The target is a Cache domain-containing protein from Alphaproteobacteria, possibly one domain of a larger chain.

Target sequence: MKYAVFAVILAAGPACADQYTAVMTTFARDSIVGWAEAPVLIEEIVAQNAEHAGLSQADIDEMDRQWRNQVGQGNRPIVEPVLSNPAADYLRQIVEESGGIVTEVFIMDNRGLNVAASDPTSDYWQGDEAKFTETYGKGASALHIGDIEFDDSTQSYQGQVSVPVMGPGGAVIGAMTVGLNAEMLF

The starting design is a helical minibinder of 69 residues: QEESEEEEIELLRMVIIMLARRLAELMREARERGGESDAEFFKKNKHAQFLFRFLMIQIRRLIQLLRQQ

Backbone model:
Amino acid sequence: MKYAVFAVILAAGPACADQYTAVMTTFARDSIVGWAEAPVLIEEIVAQNAEHAGLSQADIDEMDRQWRNQVGQGNRPIVEPVLSNPAADYLRQIVEESGGIVTEVFIMDNRGLNVAASDPTSDYWQGDEAKFTETYGKGASALHIGDIEFDDSTQSYQGQVSVPVMGPGGAVIGAMTVGLNAEMLF
Amino acid sequence: QEESEEEEIELLRMVIIMLARRLAELMREARERGGESDAEFFKKNKHAQFLFRFLMIQIRRLIQLLRQQ
């Protein structure tokens, strides 16, 4: 029932797309930007920006490959630090308090590498994806609203919304992505 | 470009209507399952609480914008 109704709304064309964009835009402005200002997130990003300053792209590609190999394993040494830090604890609290509306949250450093995540992501490196390039690289007011896609793991339609993370002194230091269960919002 | 007040009002109206309908649907489904009042449902349901808070924020913002006209 819900999937058929939701699919019909999306297929109705510009009016449905306008509604999706409107909800995601206001959600970002009213919730996500405020979450991105949390000091615990900023502190973790600043630390990782400094730690990773010397990484080459080849280093990043190898770390991303290690992540993909490990993410489904019991022993995940490159994944665990991203899930087991104070910023990640804060992000999981956001997911829990949403009652299922927020499905995941993660933050990225100035290279597009995950700093903290509520749940494992498929990739460690986001640097060539719009969630990063349309936020980190586009200034303090940037917003990226991803397409709604069906997610097999949750059997629901989901969309991602991303904003830059502002650091001390007002510079963009990273980015934040929030996954939303569209069916629980619409 | 900067949003005009009229563009923001229209966006908020759209979001408010959608959130209100979604919340009403959730409440209706809970009543059909039976066994609890609306107040009991709200007290224990984080999804409904989240929608309500988000809805109230948009309503307050809309009222504020309309007062500026």

The site is largely helical. It combines the target's stretch from Asp18 to Trp35, the segment from Glu96 to Val102, and the tail from Glu183 to Phe186. The binder meets it with its first and third helices.

All structures and binding outcomes here are computed, not measured. Each variant is built on the best design so far, the incumbent, and compared with it.

## Variant 1: V15I and R61T

Problem: Binder Val15 rests against target Ala22, Val23 and Thr26, while binder Arg61 grazes target Arg29. Is the V15I/R61T variant worse at binding than the incumbent?

Solution: Yes, it is predicted to be worse, and the starting design stays. No reliable bound arrangement emerges. Isoleucine's extra carbon may crowd a snug contact, though R61T could contribute.

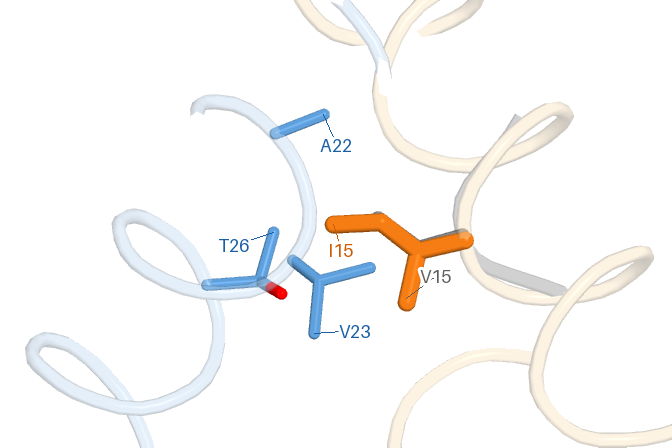
V15I overlaid on the earlier pose, with the old side chain gray, the new one orange, and target Ala22, Val23 and Thr26 blue. Only one of the repeated predictions is pictured each time, with dashes for its possible hydrogen bonds; some don't hold up in repeat predictions, and the text doesn't count them.

## Variant 2: R22L and K46R

Problem: Binder Arg22 lies along target Met184 to Phe186 and hydrogen-bonds to the Glu183 backbone, near the like-charged Lys2. Binder Lys46 forms a salt bridge with target Glu96. Is R22L/K46R better, worse or tied?

Solution: Worse, by prediction, with no dependable placement. Leucine cannot make arginine's side-chain hydrogen bonds, which may loosen the hold on the target's tail, but K46R could also be responsible.

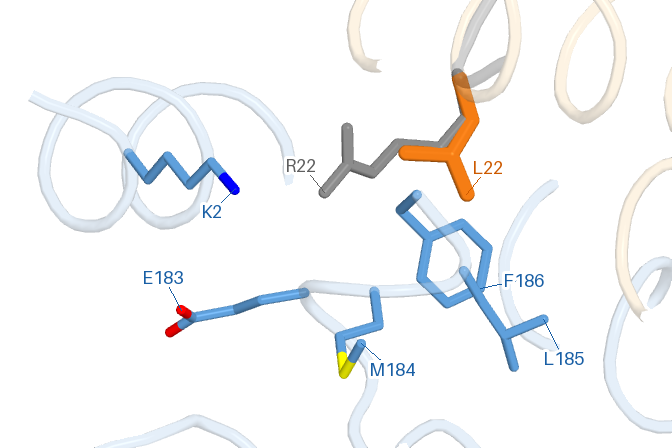
R22L overlaid near target Lys2 and Glu183 to Phe186.

## Variant 3: L11M and H47Q

Problem: Binder Leu11 touches target Ala22 and Thr26. Binder His47 meets target Gly99, Ile101 and Met184, hydrogen-bonding to the Met184 backbone. Would L11M/H47Q help or hurt the interaction?

Solution: The pair is predicted to help, and both substitutions carry forward. Met11 also reaches target Thr25, while Gln47 keeps histidine's packing partners. The hydrogen bond to Met184 disappears, as does binder Arg22's bond to target Glu183. Flexible side chains may fit well enough to offset these losses.

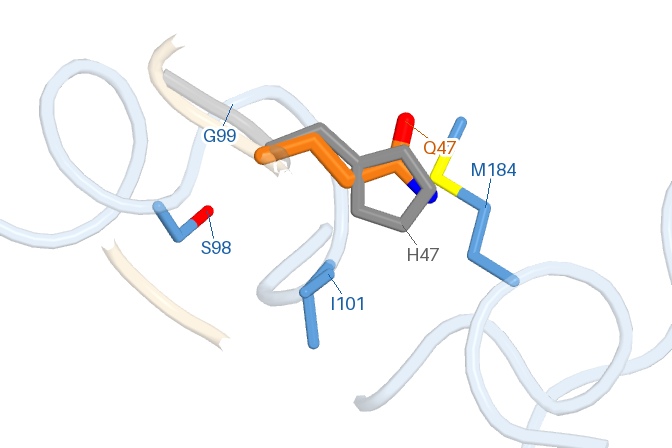
H47Q beside target Gly99, Ile101 and Met184.

## Variant 4: K43R and Q58M

Problem: Binder Lys43, in the second helix, has no lasting target contact; binder Gln58 hydrogen-bonds to target Asp30. Could K43R/Q58M weaken the interaction?

Solution: Yes, predicted binding falls sharply, and the binder's position becomes uncertain. Q58M is the likelier cause, since methionine cannot donate a hydrogen bond to the aspartate.

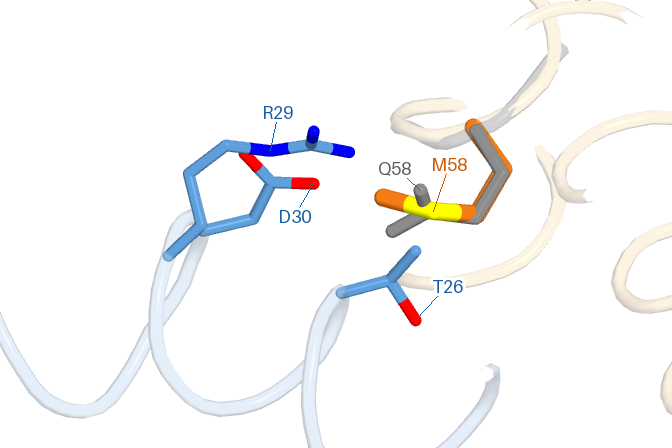
Q58M overlaid near target Thr26, Arg29 and Asp30.

## Variant 5: L12F and L51Y

Problem: Binder Leu12 only brushes target Thr26 and Arg29, while binder Leu51 sits against target Ile101. Where does L12F/L51Y stand relative to the incumbent?

Solution: Far behind in predicted binding, without a credible complex. Tyrosine's rigid ring and polar hydroxyl may suit Ile101 less well than leucine does, although L12F adds bulk too.

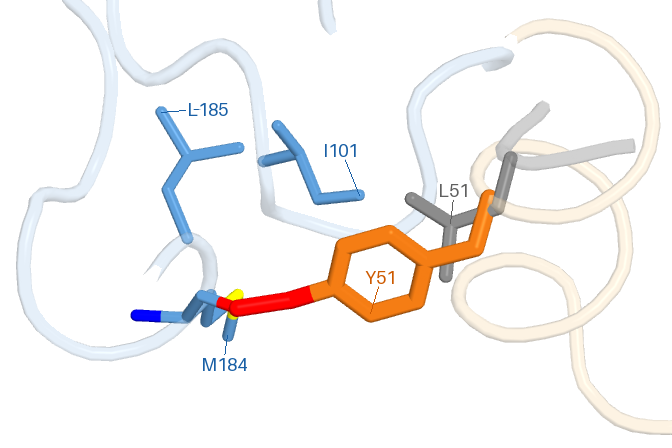
L51Y beside target Ile101, Met184 and Leu185.

## Variant 6: V15S and M18R

Problem: Binder Val15 contacts target Ala22 and Val23; binder Met18 contacts target Val23 and Phe186. Does V15S/M18R bind worse than the incumbent?

Solution: Yes, it is predicted to be much worse, and no trustworthy pose appears. A hydroxyl and a charge now face a hydrophobic patch, where burying them is probably costly.

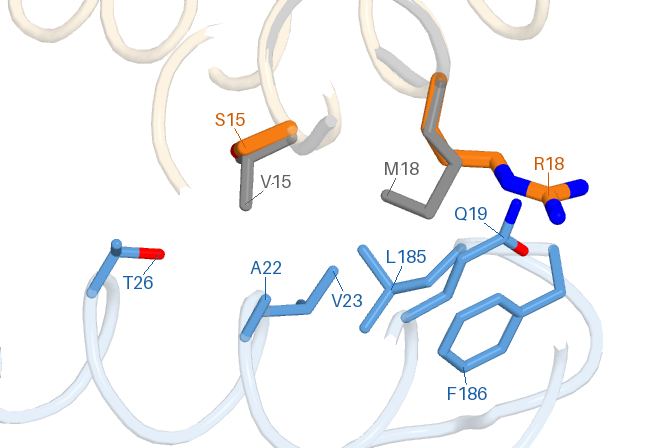
M18R and V15S overlaid near target Ala22, Val23 and Phe186.

## Variant 7: K46P and Q58H

Problem: Binder Lys46 pairs with target Glu96, and binder Gln58 hydrogen-bonds to target Asp30. Which label fits K46P/Q58H: better, worse or tie?

Solution: Worse, by a wide predicted margin, with the placement unresolved. Proline removes the salt bridge's positive charge and may distort the third helix, while histidine may not reproduce glutamine's bonding geometry.

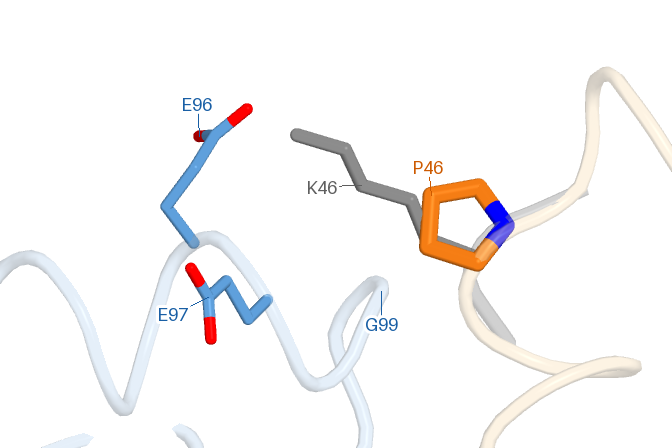
K46P overlaid near target Glu96, Glu97 and Gly99.

## Variant 8: Q47N and L51I

Problem: Binder Gln47 touches target Gly99, Ile101 and Met184, and binder Leu51 shares Ile101. Would Q47N/L51I help or hurt?

Solution: It is expected to hurt greatly, and no convincing complex forms. Both substitutions look conservative, but asparagine is shorter and isoleucine branches nearer the backbone. Exact shape seems to matter around Ile101.

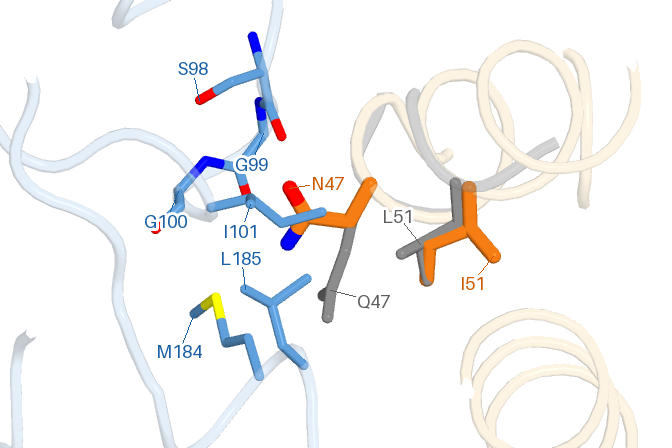
Q47N and L51I overlaid near target Gly99, Ile101 and Met184.

## Variant 9: F50T and Q58G

Problem: Binder Phe50 nestles among target Phe27, Trp35, Ser98 and Ile101; binder Gln58 bonds to target Asp30. Could F50T/Q58G weaken the interaction?

Solution: Yes, severe weakening is predicted, with no reliable pose. Threonine probably leaves the ring's space unfilled, while glycine gives up the side-chain hydrogen bond and tends to destabilize helices.

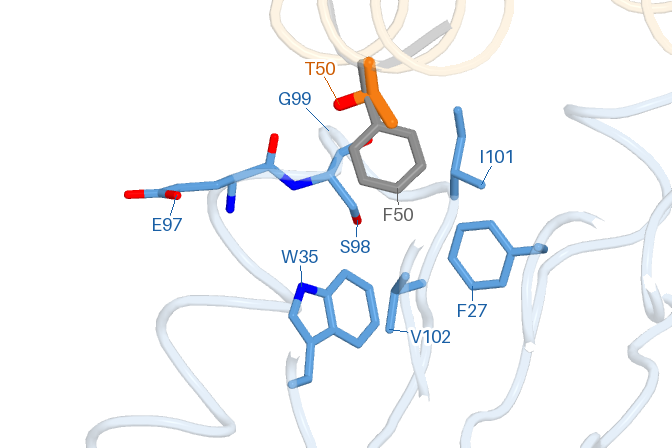
F50T overlaid near target Phe27, Trp35, Ser98 and Ile101.

## Variant 10: M18V and M27I

Problem: In the binder's first helix, Met18 touches target Val23 and Phe186, while Met27 has no persistent target partner. Where does M18V/M27I stand against the incumbent?

Solution: Far ahead in predicted binding, so it becomes the incumbent. Val18 keeps both partners and adds target Gln19, and binder Val15 regains target Thr26. Ile27 still has no regular target contact. Compact valine may let the helices settle together, though an indirect benefit from M27I remains possible.

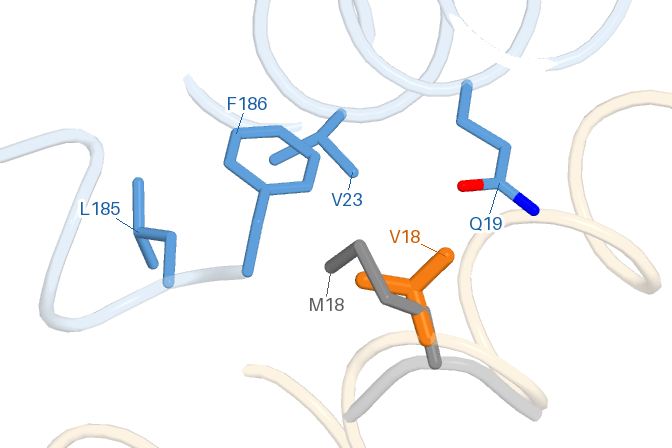
M18V beside target Gln19, Val23 and Phe186.

## Variant 11: E25R and I57R

Problem: Binder Glu25 makes no consistent target contact, and binder Ile57 leans on target Asp30. Is E25R/I57R worse at binding than the incumbent?

Solution: No, it is predicted to be better, and both substitutions are kept. Arg25 hydrogen-bonds to the backbone of target Phe186, and Arg57 adds a salt bridge to its contact with Asp30. Binder Phe54 and Gln58 gain contacts with target Asp30 and Thr26, respectively. These gains plausibly outweigh the loss of binder Glu8's salt bridge to target Arg29 and binder Met11's contact with Thr26.

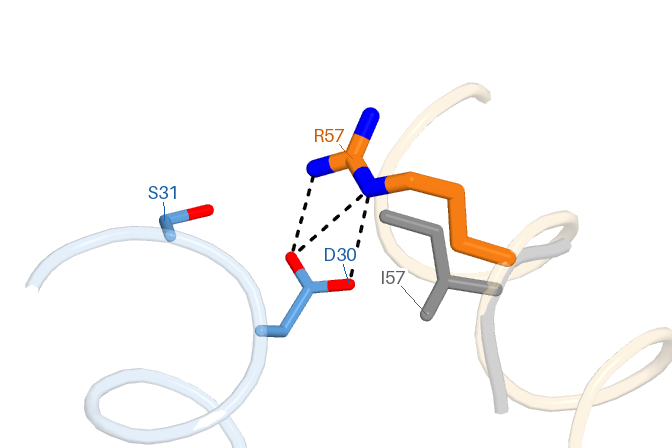
I57R beside target Asp30 and Ser31.

## Variant 12: V18Y and Q58K

Problem: Binder Val18 fits against target Gln19, Val23 and Phe186; binder Gln58 touches target Thr26 and bonds to Asp30. Is V18Y/Q58K better, worse or tied?

Solution: Much worse, by prediction, with no settled placement. Tyrosine is probably too bulky here. Lysine could in principle pair with Asp30, but its charge does not rescue this variant.

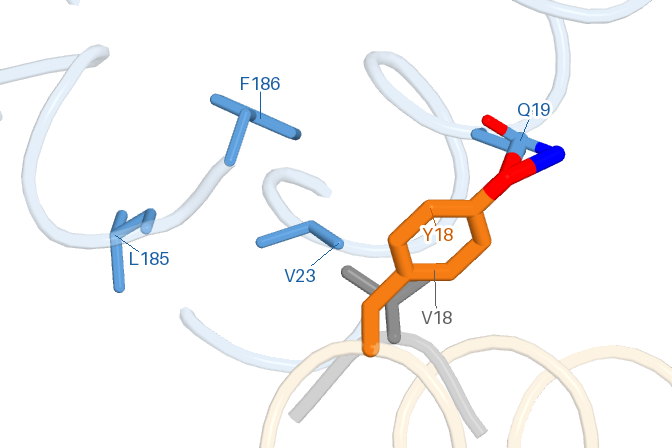
V18Y beside target Gln19, Val23 and Phe186.

## Variant 13: F54W and Q58R

Problem: Binder Phe54 covers target Thr26, Phe27 and Asp30, while binder Gln58 meets Thr26 and bonds to Asp30. Would F54W/Q58R help or hurt?

Solution: It is predicted to hurt. Trp54 now contacts target Val23, Phe27 and Leu185, and Arg58 forms a salt bridge with Asp30. Binder Met14 gains target Ala22, and binder Arg57 bonds to target Ser31. However, binder Arg22, Arg25 and Gln47 each lose an interaction with the target's tail, suggesting that the larger side chains disturb the fit there.

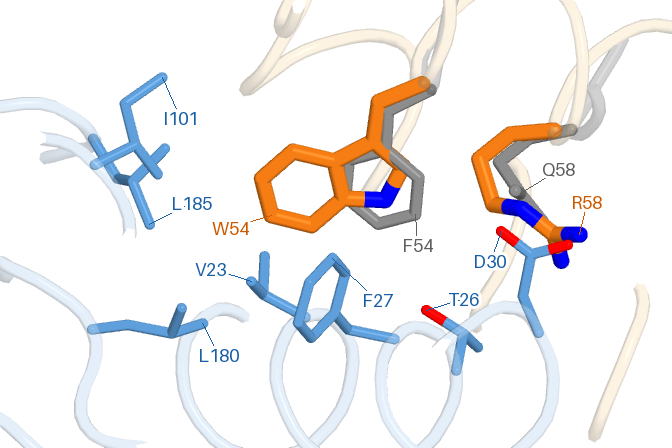
F54W and Q58R beside target Val23, Phe27, Asp30 and Leu185.

## Variant 14: Q47T and R57V

Problem: Binder Gln47 contacts target Gly99, Ile101 and Met184; binder Arg57 forms a salt bridge with target Asp30. Could Q47T/R57V weaken the interaction?

Solution: Yes, the predicted loss is large. Thr47 keeps those neighbours and adds a hydrogen bond to the Gly99 backbone, while Val57 touches Asp30 without pairing charges. Binder Met11 regains target Thr26, but binder Val15 and Gln58 lose it, and binder Phe54 loses Asp30. The missing salt bridge and looser central packing are plausible causes.

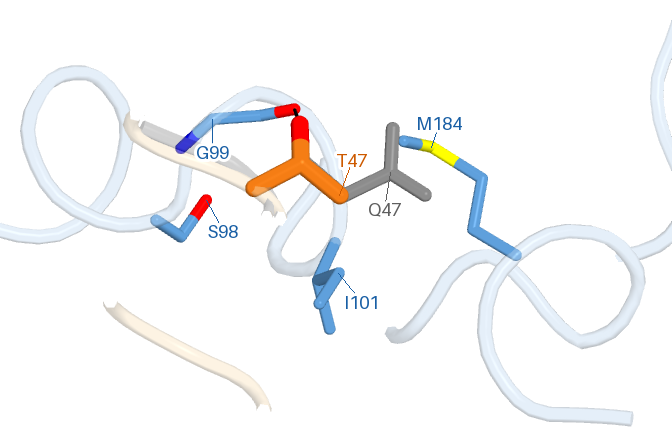
Q47T beside target Gly99, Ile101 and Met184.

## Variant 15: F50Q and L51F

Problem: Binder Phe50 sits among target Phe27, Trp35, Ser98 and Ile101, with binder Leu51 also against Ile101. Where does F50Q/L51F stand relative to the incumbent?

Solution: Far behind in predicted binding, with no dependable complex. Polar glutamine is probably a poor replacement among aromatic neighbours, and a ring at position 51 may crowd Ile101.

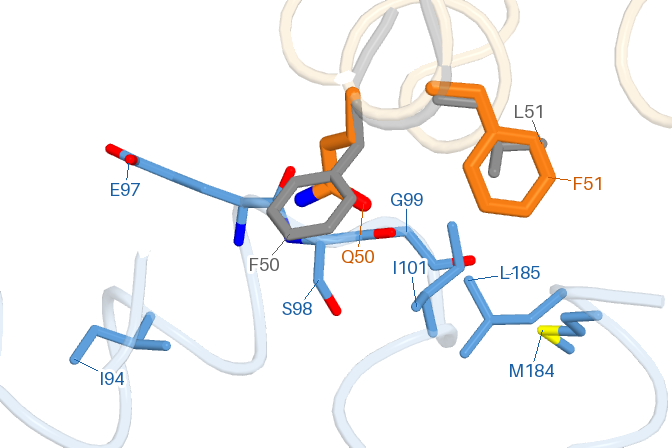
F50Q and L51F overlaid near target Ser98, Ile101 and Met184.

## What the predictions favor

The best design is variant 11, which carries L11M, M18V, E25R, M27I, H47Q and I57R. It has a confidently modelled interface and is predicted to bind far better than the start.

Final sequence: QEESEEEEIEMLRMVIIVLARRLARLIREARERGGESDAEFFKKNKQAQFLFRFLMRQIRRLIQLLRQQ

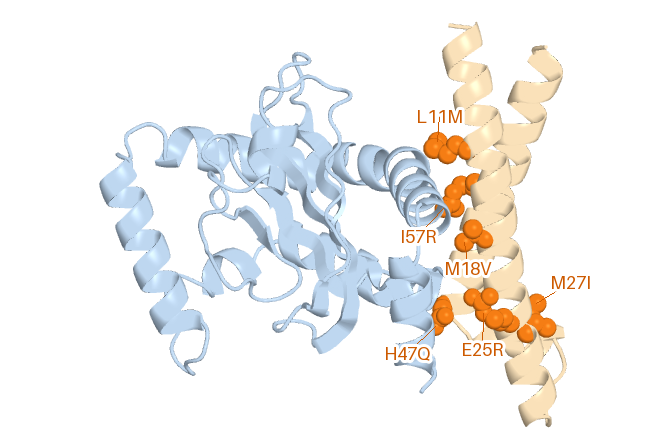
The final complex, with the target pale blue, the binder pale orange and side chains that differ from the start as orange spheres.

Because substitutions come in pairs, preferences at single positions remain inferences. On the binder's first helix, the predictions favor hydrophobic side chains facing the target around Ala22 and Val23: methionines at 11 and 14, and compact valines at 15 and 18. Arginines at 22 and 25 reach the backbone of the target's tail.

On the third helix, they favor Gln47 and Leu51 against target Ile101, and phenylalanines at 50 and 54 against target Phe27. Target Asp30 is best served by a salt bridge from binder Arg57 and a hydrogen bond from binder Gln58; every variant replacing that glutamine falls behind.

The predictions argue against polar or oversized side chains at binder positions 15 and 18, proline at 46, shorter residues at 47, loss of the ring at 50, rings or altered branching at 51, and tryptophan at 54. Overall, they favor a closely fitted hydrophobic centre with long polar side chains at its edges.